The starting design was a 73-residue minibinder set against a thioesterase from an unclassified Cupriavidus. Every structure and every change in binding described here came from a computational model, and none was measured.

Target sequence: MHSTRPTAGPALHIVDVPVRWSDLDADGRVNNVLVLRFAEEARMQWTSVLGTATEVPELMPVVANVGCTFHVPIGYPATLRVSVHCTRIGRSSVDLCFELRDASHPDIHFVTATAVWVWVDKQSGRSAPAPASVRDRCIEALAGREARSEP

Starting binder sequence: RLLGVMAYEFIDALDDGKLLRKEGNVSVYEVEVRGRTYYVLKVQPSENTMNFFFYSEDDEDLAYDYFEEILRQ

Folding the sequences together gives this model.
Amino acid sequence: MHSTRPTAGPALHIVDVPVRWSDLDADGRVNNVLVLRFAEEARMQWTSVLGTATEVPELMPVVANVGCTFHVPIGYPATLRVSVHCTRIGRSSVDLCFELRDASHPDIHFVTATAVWVWVDKQSGRSAPAPASVRDRCIEALAGREARSEP
Amino acid sequence: RLLGVMAYEFIDALDDGKLLRKEGNVSVYEVEVRGRTYYVLKVQPSENTMNFFFYSEDDEDLAYDYFEEILRQ
Repeated sequence: MHSTRPTAGPALHIVDVPVRWSDLDADGRVNNVLVLRFAEEARMQWTSVLGTATEVPELMPVVANVGCTFHVPIGYPATLRVSVHCTRIGRSSVDLCFELRDASHPDIHFVTATAVWVWVDKQSGRSAPAPASVRDRCIEALAGREARSEP
Repeated sequence: RLLGVMAYEFIDALDDGKLLRKEGNVSVYEVEVRGRTYYVLKVQPSENTMNFFFYSEDDEDLAYDYFEEILRQ
């Protein structure tokens, strides 16, 4: 019933991450901490492609919260396809959703992860407007989501 | 402030963190990352879902305020 509906709207970024033998815990499963690391890798790649560190060198994104929901255990070997989606853009914050799917069997949805990032001024520590590159991409993606969103 | 710290660093630090309070599905930890103190609120609303909220050392009271808010829900 819930298995194949993706987060609406186009992905901001997609990256394939191979599961390595060293990623497994003693029970032979990829643990909760590691899935959030995969999501952070995808986010880091996205903002690197946008060039936010050059655009706003005085700002730094800080993570406010993260979450994850496990649908199907991640096995080995596997390659994870991590897609990044915007679910909300505020003045200084961005809400992201990450889908971790099997790159070889995309109908297999392992994990949904979420994160809220807040942009802050490095010197003052106060929140600051999100970089224009981030805001513009998120507004564009959210506009596409509304056009395609489910009631 | 949380500058430069990735979410997995906070969560990895929980293994050595100090559990300050736990009620129901909500826990508050004090952790150290890169020599600085932070607070992590862990919420597990279901068997398959976990959420983590991160606070700087200056925001301990905000962590407890949210802890109490969740317990009232």

The binder's fourth strand lay alongside a target strand, with Asn48, Met50, Phe52 and Phe54 making backbone hydrogen bonds to target Phe70, Cys68, Val66 and Ala64, respectively. Its first helix rested against target Val63 and Val66 and the helix carrying Val33, Arg37 and Glu40. Its N-terminal loop reached a largely nonpolar patch around target Met60, Val62 and Val120. Each mutant was compared with the parent sequence, meaning the best design up to that point. Replacements always refer to the binder.

The first mutant was Ala7→Gln/Thr49→Val/Asn51→Val/Phe52→Met. Ala7 had nestled against target Glu40, Val63 and Val66, Thr49 had hydrogen-bonded to Thr69, Asn51 had only grazed the target strand, and Phe52 had touched Leu36 and Val66. The modelled interaction became much weaker, with no reliable pose. Crowding at position 7 or loss of the hydroxyl at 49 may have contributed, but neither was tested alone.

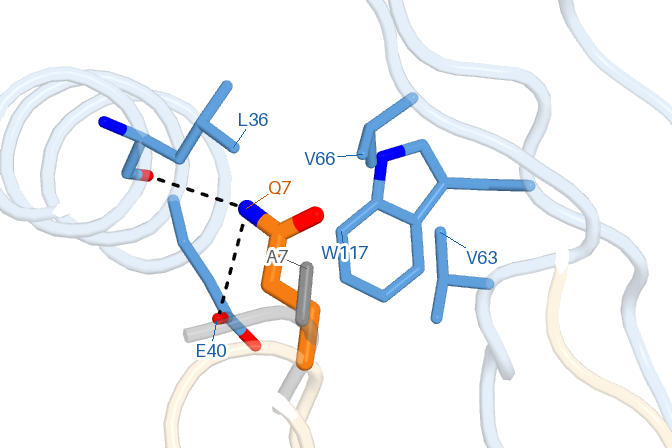
Ala7→Gln near target Leu36, Glu40, Val63, Val66 and Trp117, with the old side chain gray, the new one orange and target residues blue. Here and below, any dashes link polar atoms that lie close in one sampled model; the description keeps to bonds found in a majority of the models.

In Leu3→Val/Phe52→Ser, the leucine had covered target Met60, Val62, Val120 and Lys122, and the phenylalanine had lain against Leu36 and Val66. This pair weakened the modelled interaction. Val3 merely brushed Val62, and Ser52 kept just the backbone bond to Val66. Binder Asp12 gained a salt bridge to target Arg37, apparently too little to offset the lost nonpolar contact.

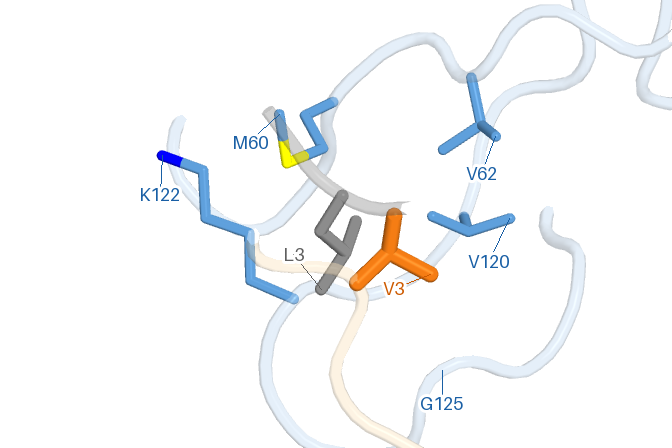
Leu3→Val beside target Met60, Val62, Val120, Lys122 and Gly125.

Leu3→Ala/Asn48→Asp changed the same leucine along with the loop residue whose backbone bonded to target Phe70. The modelled interaction came out weaker. Asp48 preserved that bond, whereas Ala3 reached only Met60. Poorer coverage of the patch was a plausible cause, although the added charge at 48 could not be excluded.

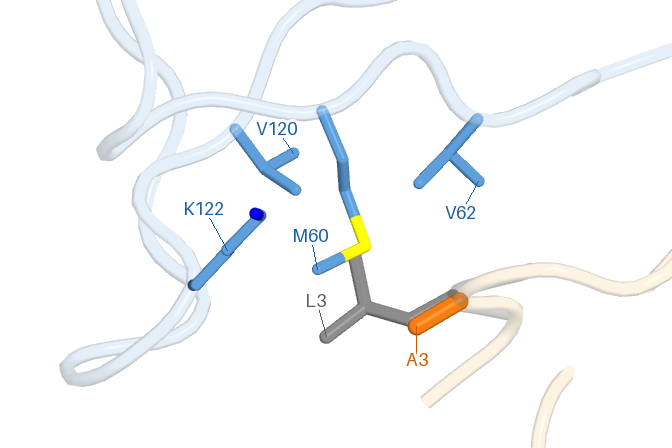
Leu3→Ala with target Met60, Val62, Val120 and Lys122.

Met50→Trp replaced a strand residue that touched target Asn32 and paired with the backbone of Cys68. The strength of the modelled interaction hardly moved. The indole spread over Leu36, Gly67, Cys68 and Phe70, but binder Leu3 lost Val62 and Phe52 lost Leu36, so gains and losses may have cancelled.

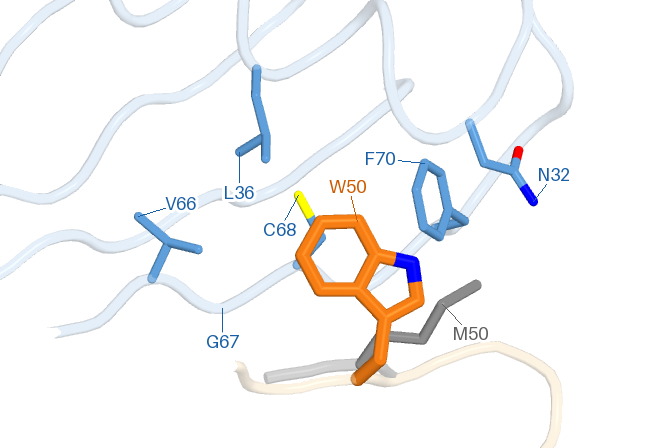
Met50→Trp among target Asn32, Leu36, Val66, Gly67, Cys68 and Phe70.

Ala7→Tyr/Met50→Phe put rings in place of the alanine facing target Glu40, Val63 and Val66 and the methionine beside Asn32. A weaker modelled interaction resulted. Tyr7 hydrogen-bonded to the backbone of Leu36 and Glu40 and reached Trp117, while Phe50 touched Asn32, Cys68 and Phe70. However, the binder's N-terminal loop lost its hold on Val62 and Val120. Since position 50 had tolerated tryptophan, bulk at 7 was the likelier cause, perhaps by displacing that loop.

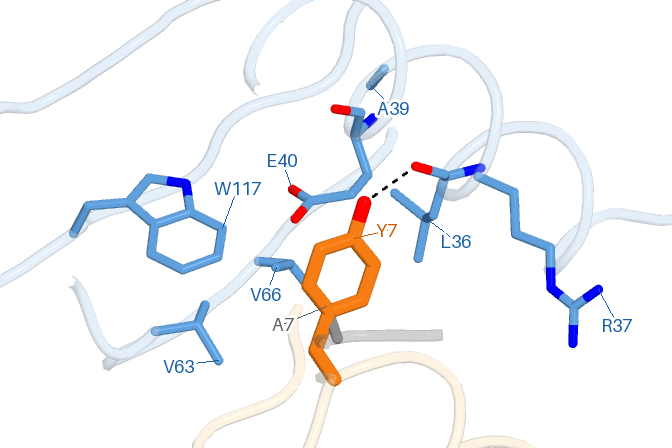
Ala7→Tyr surrounded by target Leu36, Arg37, Ala39, Glu40, Val63, Val66 and Trp117.

Phe52→Met was then tried alone, removing the ring that lay against target Leu36 and Val66. The modelled interaction stayed about as strong. Met52 retained the backbone bond to Val66 without the side-chain packing, suggesting that the ring's nonpolar contacts were dispensable.

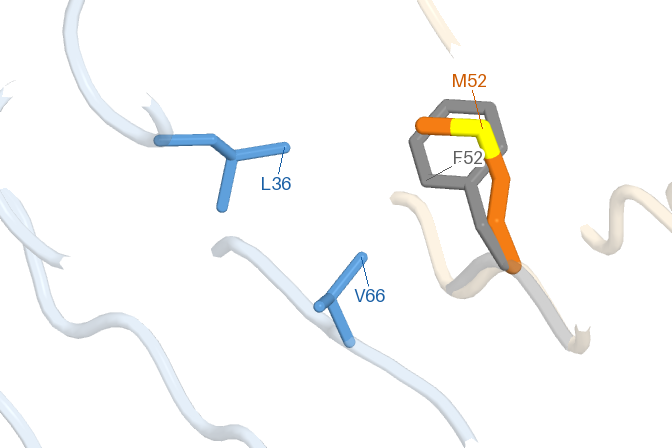
Phe52→Met next to target Leu36 and Val66.

Ala7→Asn/Tyr8→Asp/Thr49→Ala/Phe52→Gln altered both helix and strand. Ala7 and Tyr8 had contacted target Glu40, with Tyr8 also leaning on Arg37; Thr49 had bonded to Thr69, and Phe52 to Val66. The modelled interaction weakened sharply, and no trustworthy pose emerged. Like the first mutant, this one enlarged position 7 and removed the hydroxyl at 49, though any of its replacements could have mattered.

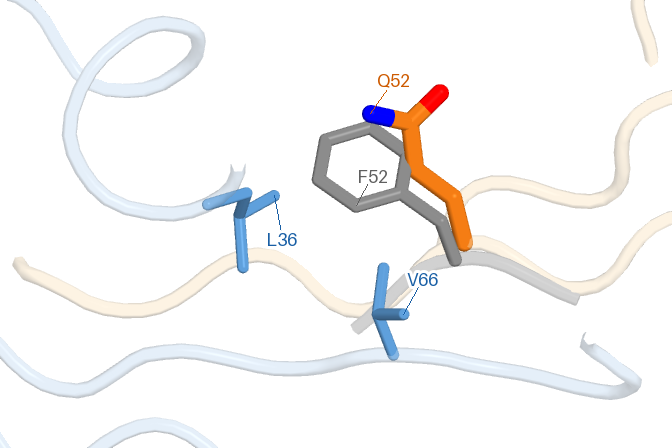
Phe52→Gln by target Leu36 and Val66, with the mutant overlaid on the parent's pose.

Next came Met6→His/Tyr8→Asp/Thr49→Tyr/Phe54→His. Met6 had touched target Glu40 and Met44, Tyr8 Arg37 and Glu40, Thr49 Thr69, and Phe54 Val63, Asn65 and Val66. The modelled interaction was far weaker, and the binder could not be placed with confidence. A more polar ring over the valines, or a carboxylate near Glu40, may have been costly, but the effects could not be separated.

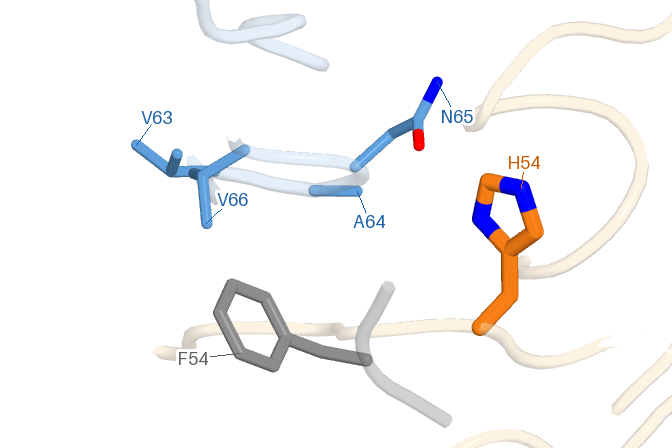
Phe54→His against target Val63, Ala64, Asn65 and Val66.

In Phe10→Glu/Ile11→Val/Phe53→Tyr/Phe54→Lys, the outgoing Phe10 and Phe54 had shared target Val63, while Ile11 had met Val33 and Phe53 had met Asn65. This combination greatly weakened the modelled interaction and left the pose uncertain. Exchanging the rings around Val63 for charged groups was a reasonable suspect, because burying charge against a nonpolar surface is costly.

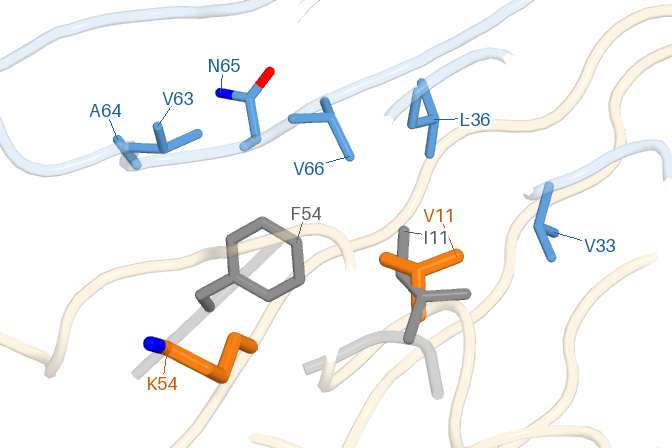
Ile11→Val and Phe54→Lys with target Val33, Leu36, Val63, Ala64, Asn65 and Val66.

Ile11→Val by itself trimmed a methyl group from the helix residue touching target Val33. The modelled interaction grew stronger, and this mutant became the parent sequence. Val11 kept Val33 and added Leu36, although binder Phe52 lost Leu36 and Leu2 lost its packing with Val62. The shorter side chain may have let the helices fit together better. It had probably not been responsible for the previous mutant's loss.

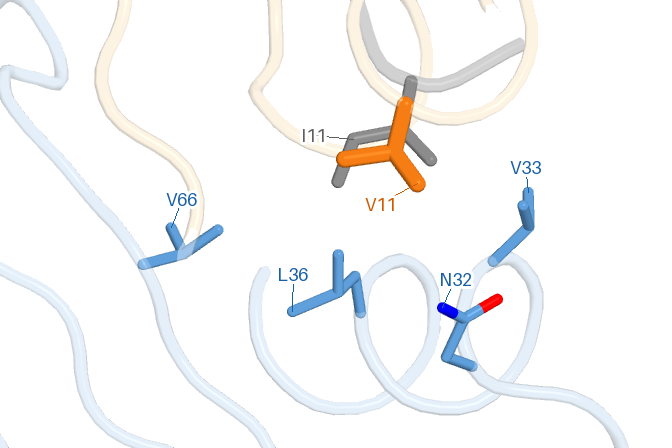
Ile11→Val near target Asn32, Val33, Leu36 and Val66.

Leu2→Ser/Leu3→Tyr/Asn51→Trp/Phe53→Ile followed. In the parent, Leu3 had covered target Met60, Val62 and Val120 and Phe53 had touched Asn65, while Leu2 and Asn51 made only glancing contacts. There was no appreciable change in the modelled interaction. Ser2 and Tyr3 scarcely reached the target, Trp51 lay over Gly67, and Ile53 still met Asn65. The new ring over glycine may have compensated for the looser loop, and position 53 did not seem to require an aromatic residue.

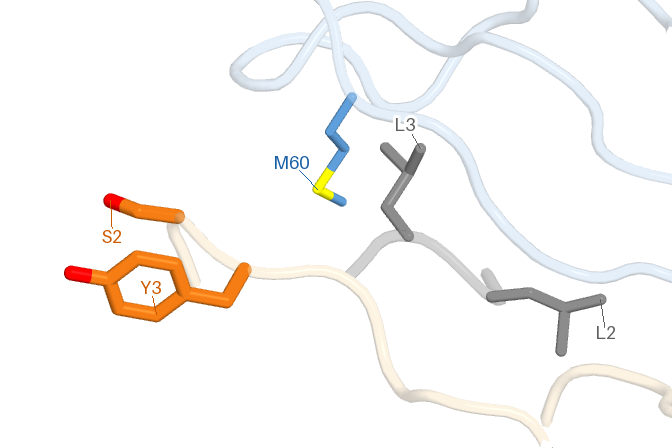
Leu3→Tyr and Leu2→Ser near target Met60, with the parent binder overlaid on the new pose.

Phe52→Tyr/Leu71→Val changed the ring resting on target Val66 and a second-helix residue with no steady target contact. Together they strengthened the modelled interaction, and both were carried forward. Tyr52 kept the packing and backbone bond with Val66 and added a hydrogen bond to Asn32. That bond was the likeliest explanation, as Val71 also stayed clear of the target, but an indirect contribution from it remained possible.

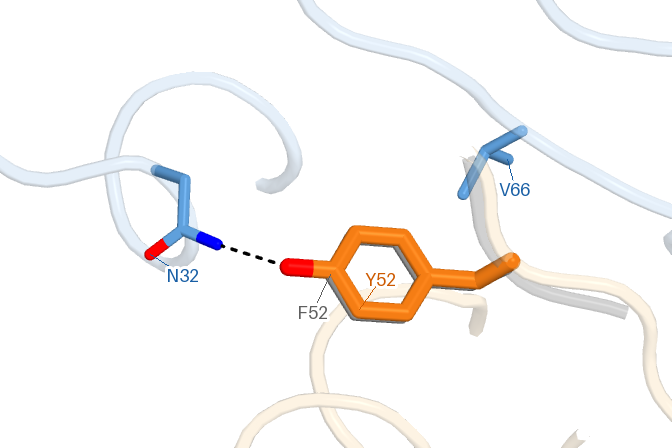
Phe52→Tyr with target Asn32 and Val66.

Tyr52→Lys then replaced the residue linking target Asn32 and Val66. The modelled interaction turned much weaker, with no dependable pose. Methionine had been tolerated here in an earlier parent, so losing the ring seemed an insufficient explanation. More likely, a positive charge was poorly suited to the space beside Val66.

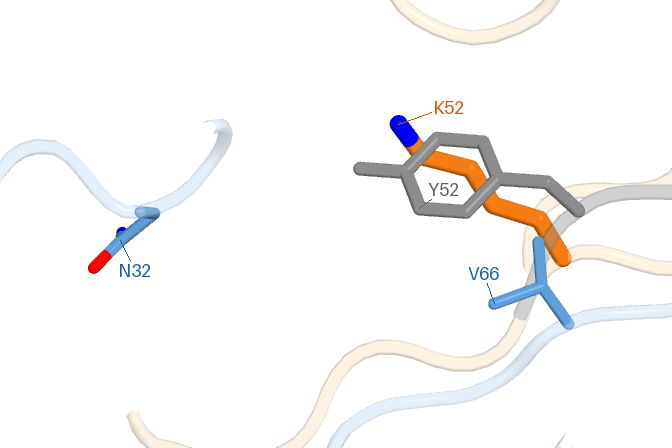
Tyr52→Lys beside target Asn32 and Val66.

Asp12→Ala removed a carboxylate from a helix position touching target Val33. The modelled interaction was essentially unchanged, and the parent was kept. Ala12 made the same contact, suggesting that the charge contributed little.

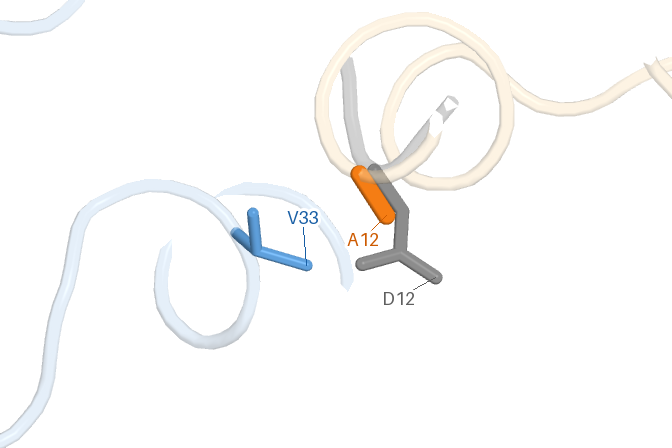
Asp12→Ala next to target Val33.

In Leu3→Ile/Asn51→His, the leucine had contacted target Met60, Val62, Val120 and Lys122, and the asparagine had skimmed Val66 through Cys68. The modelled interaction gained strength, making this the parent sequence. Ile3 held Val62 and Val120, and His51 settled over Gly67. Elsewhere, binder Arg1 bonded to the backbone of target Ser124 and Met50 packed against Cys68, while Tyr8 lost its bond to Glu40. Glycine leaves room for a flat ring, and isoleucine retains leucine's nonpolar bulk, so either replacement could have helped.

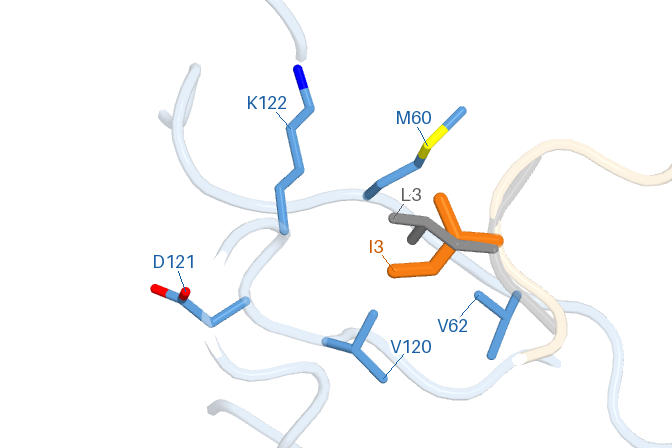
Leu3→Ile among target Met60, Val62, Val120, Asp121 and Lys122.

Arg1→Gln/Met6→Lys/Asp12→Glu/Thr49→Ser changed residues that had touched target Ser124 and Gly125, Glu40, Val33 and Thr69, respectively. The modelled interaction became stronger, and all of these replacements were retained. Gln1 and Glu12 made only faint contact, Lys6 lay against Glu40, and Ser49 both hydrogen-bonded to Thr69 and packed against it. Binder Tyr8 gained a hydrogen bond to target Arg37. Lysine may have complemented the charge of Glu40, though no salt bridge appeared and no single replacement could be credited.

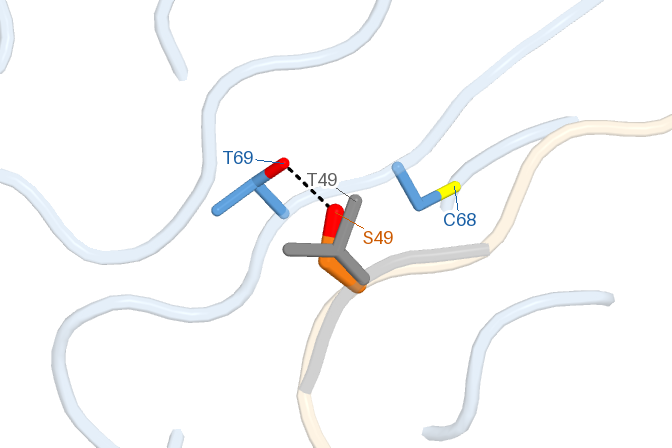
Thr49→Ser by target Cys68 and Thr69.

That mutant was the best design overall, with a confidently predicted interface and a modelled interaction far stronger than at the start. It carried Arg1→Gln/Leu3→Ile/Met6→Lys/Ile11→Val/Asp12→Glu/Thr49→Ser/Asn51→His/Phe52→Tyr/Leu71→Val.

Final binder sequence: QLIGVKAYEFVEALDDGKLLRKEGNVSVYEVEVRGRTYYVLKVQPSENSMHYFFYSEDDEDLAYDYFEEIVRQ

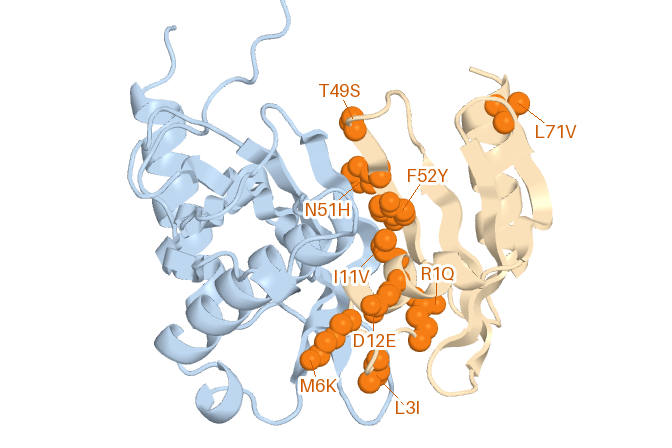
The whole final complex, with the target pale blue, the binder pale orange and side chains that differ from the start as orange spheres.

For this target, the predictions favored a binder strand paired with Ala64 through Phe70, using the backbones of binder positions 48, 50, 52 and 54. Along it, the best design had a small hydroxyl side chain at 49 for target Thr69, histidine at 51 over Gly67, tyrosine at 52 linking Val66 and Asn32, and phenylalanine at 54 against Val63. Positions 50 and 53 tolerated other hydrophobic residues. On the helix, the predictions favored alanine at 7, tyrosine at 8 beside target Arg37, and valine at 11 against Leu36. In the loop, they favored leucine or isoleucine at 3 over Val62 and Val120, and accepted lysine at 6 near Glu40.

The clearest thing to avoid was lysine at 52. Larger residues at 7, smaller ones at 3, aspartate at 8, loss of the small hydroxyl side chain at 49, and polar or charged residues at 10 or 54 also accompanied weaker predicted binding, though only in combination with other replacements. Added contacts did not reliably help when others were lost elsewhere on the interface.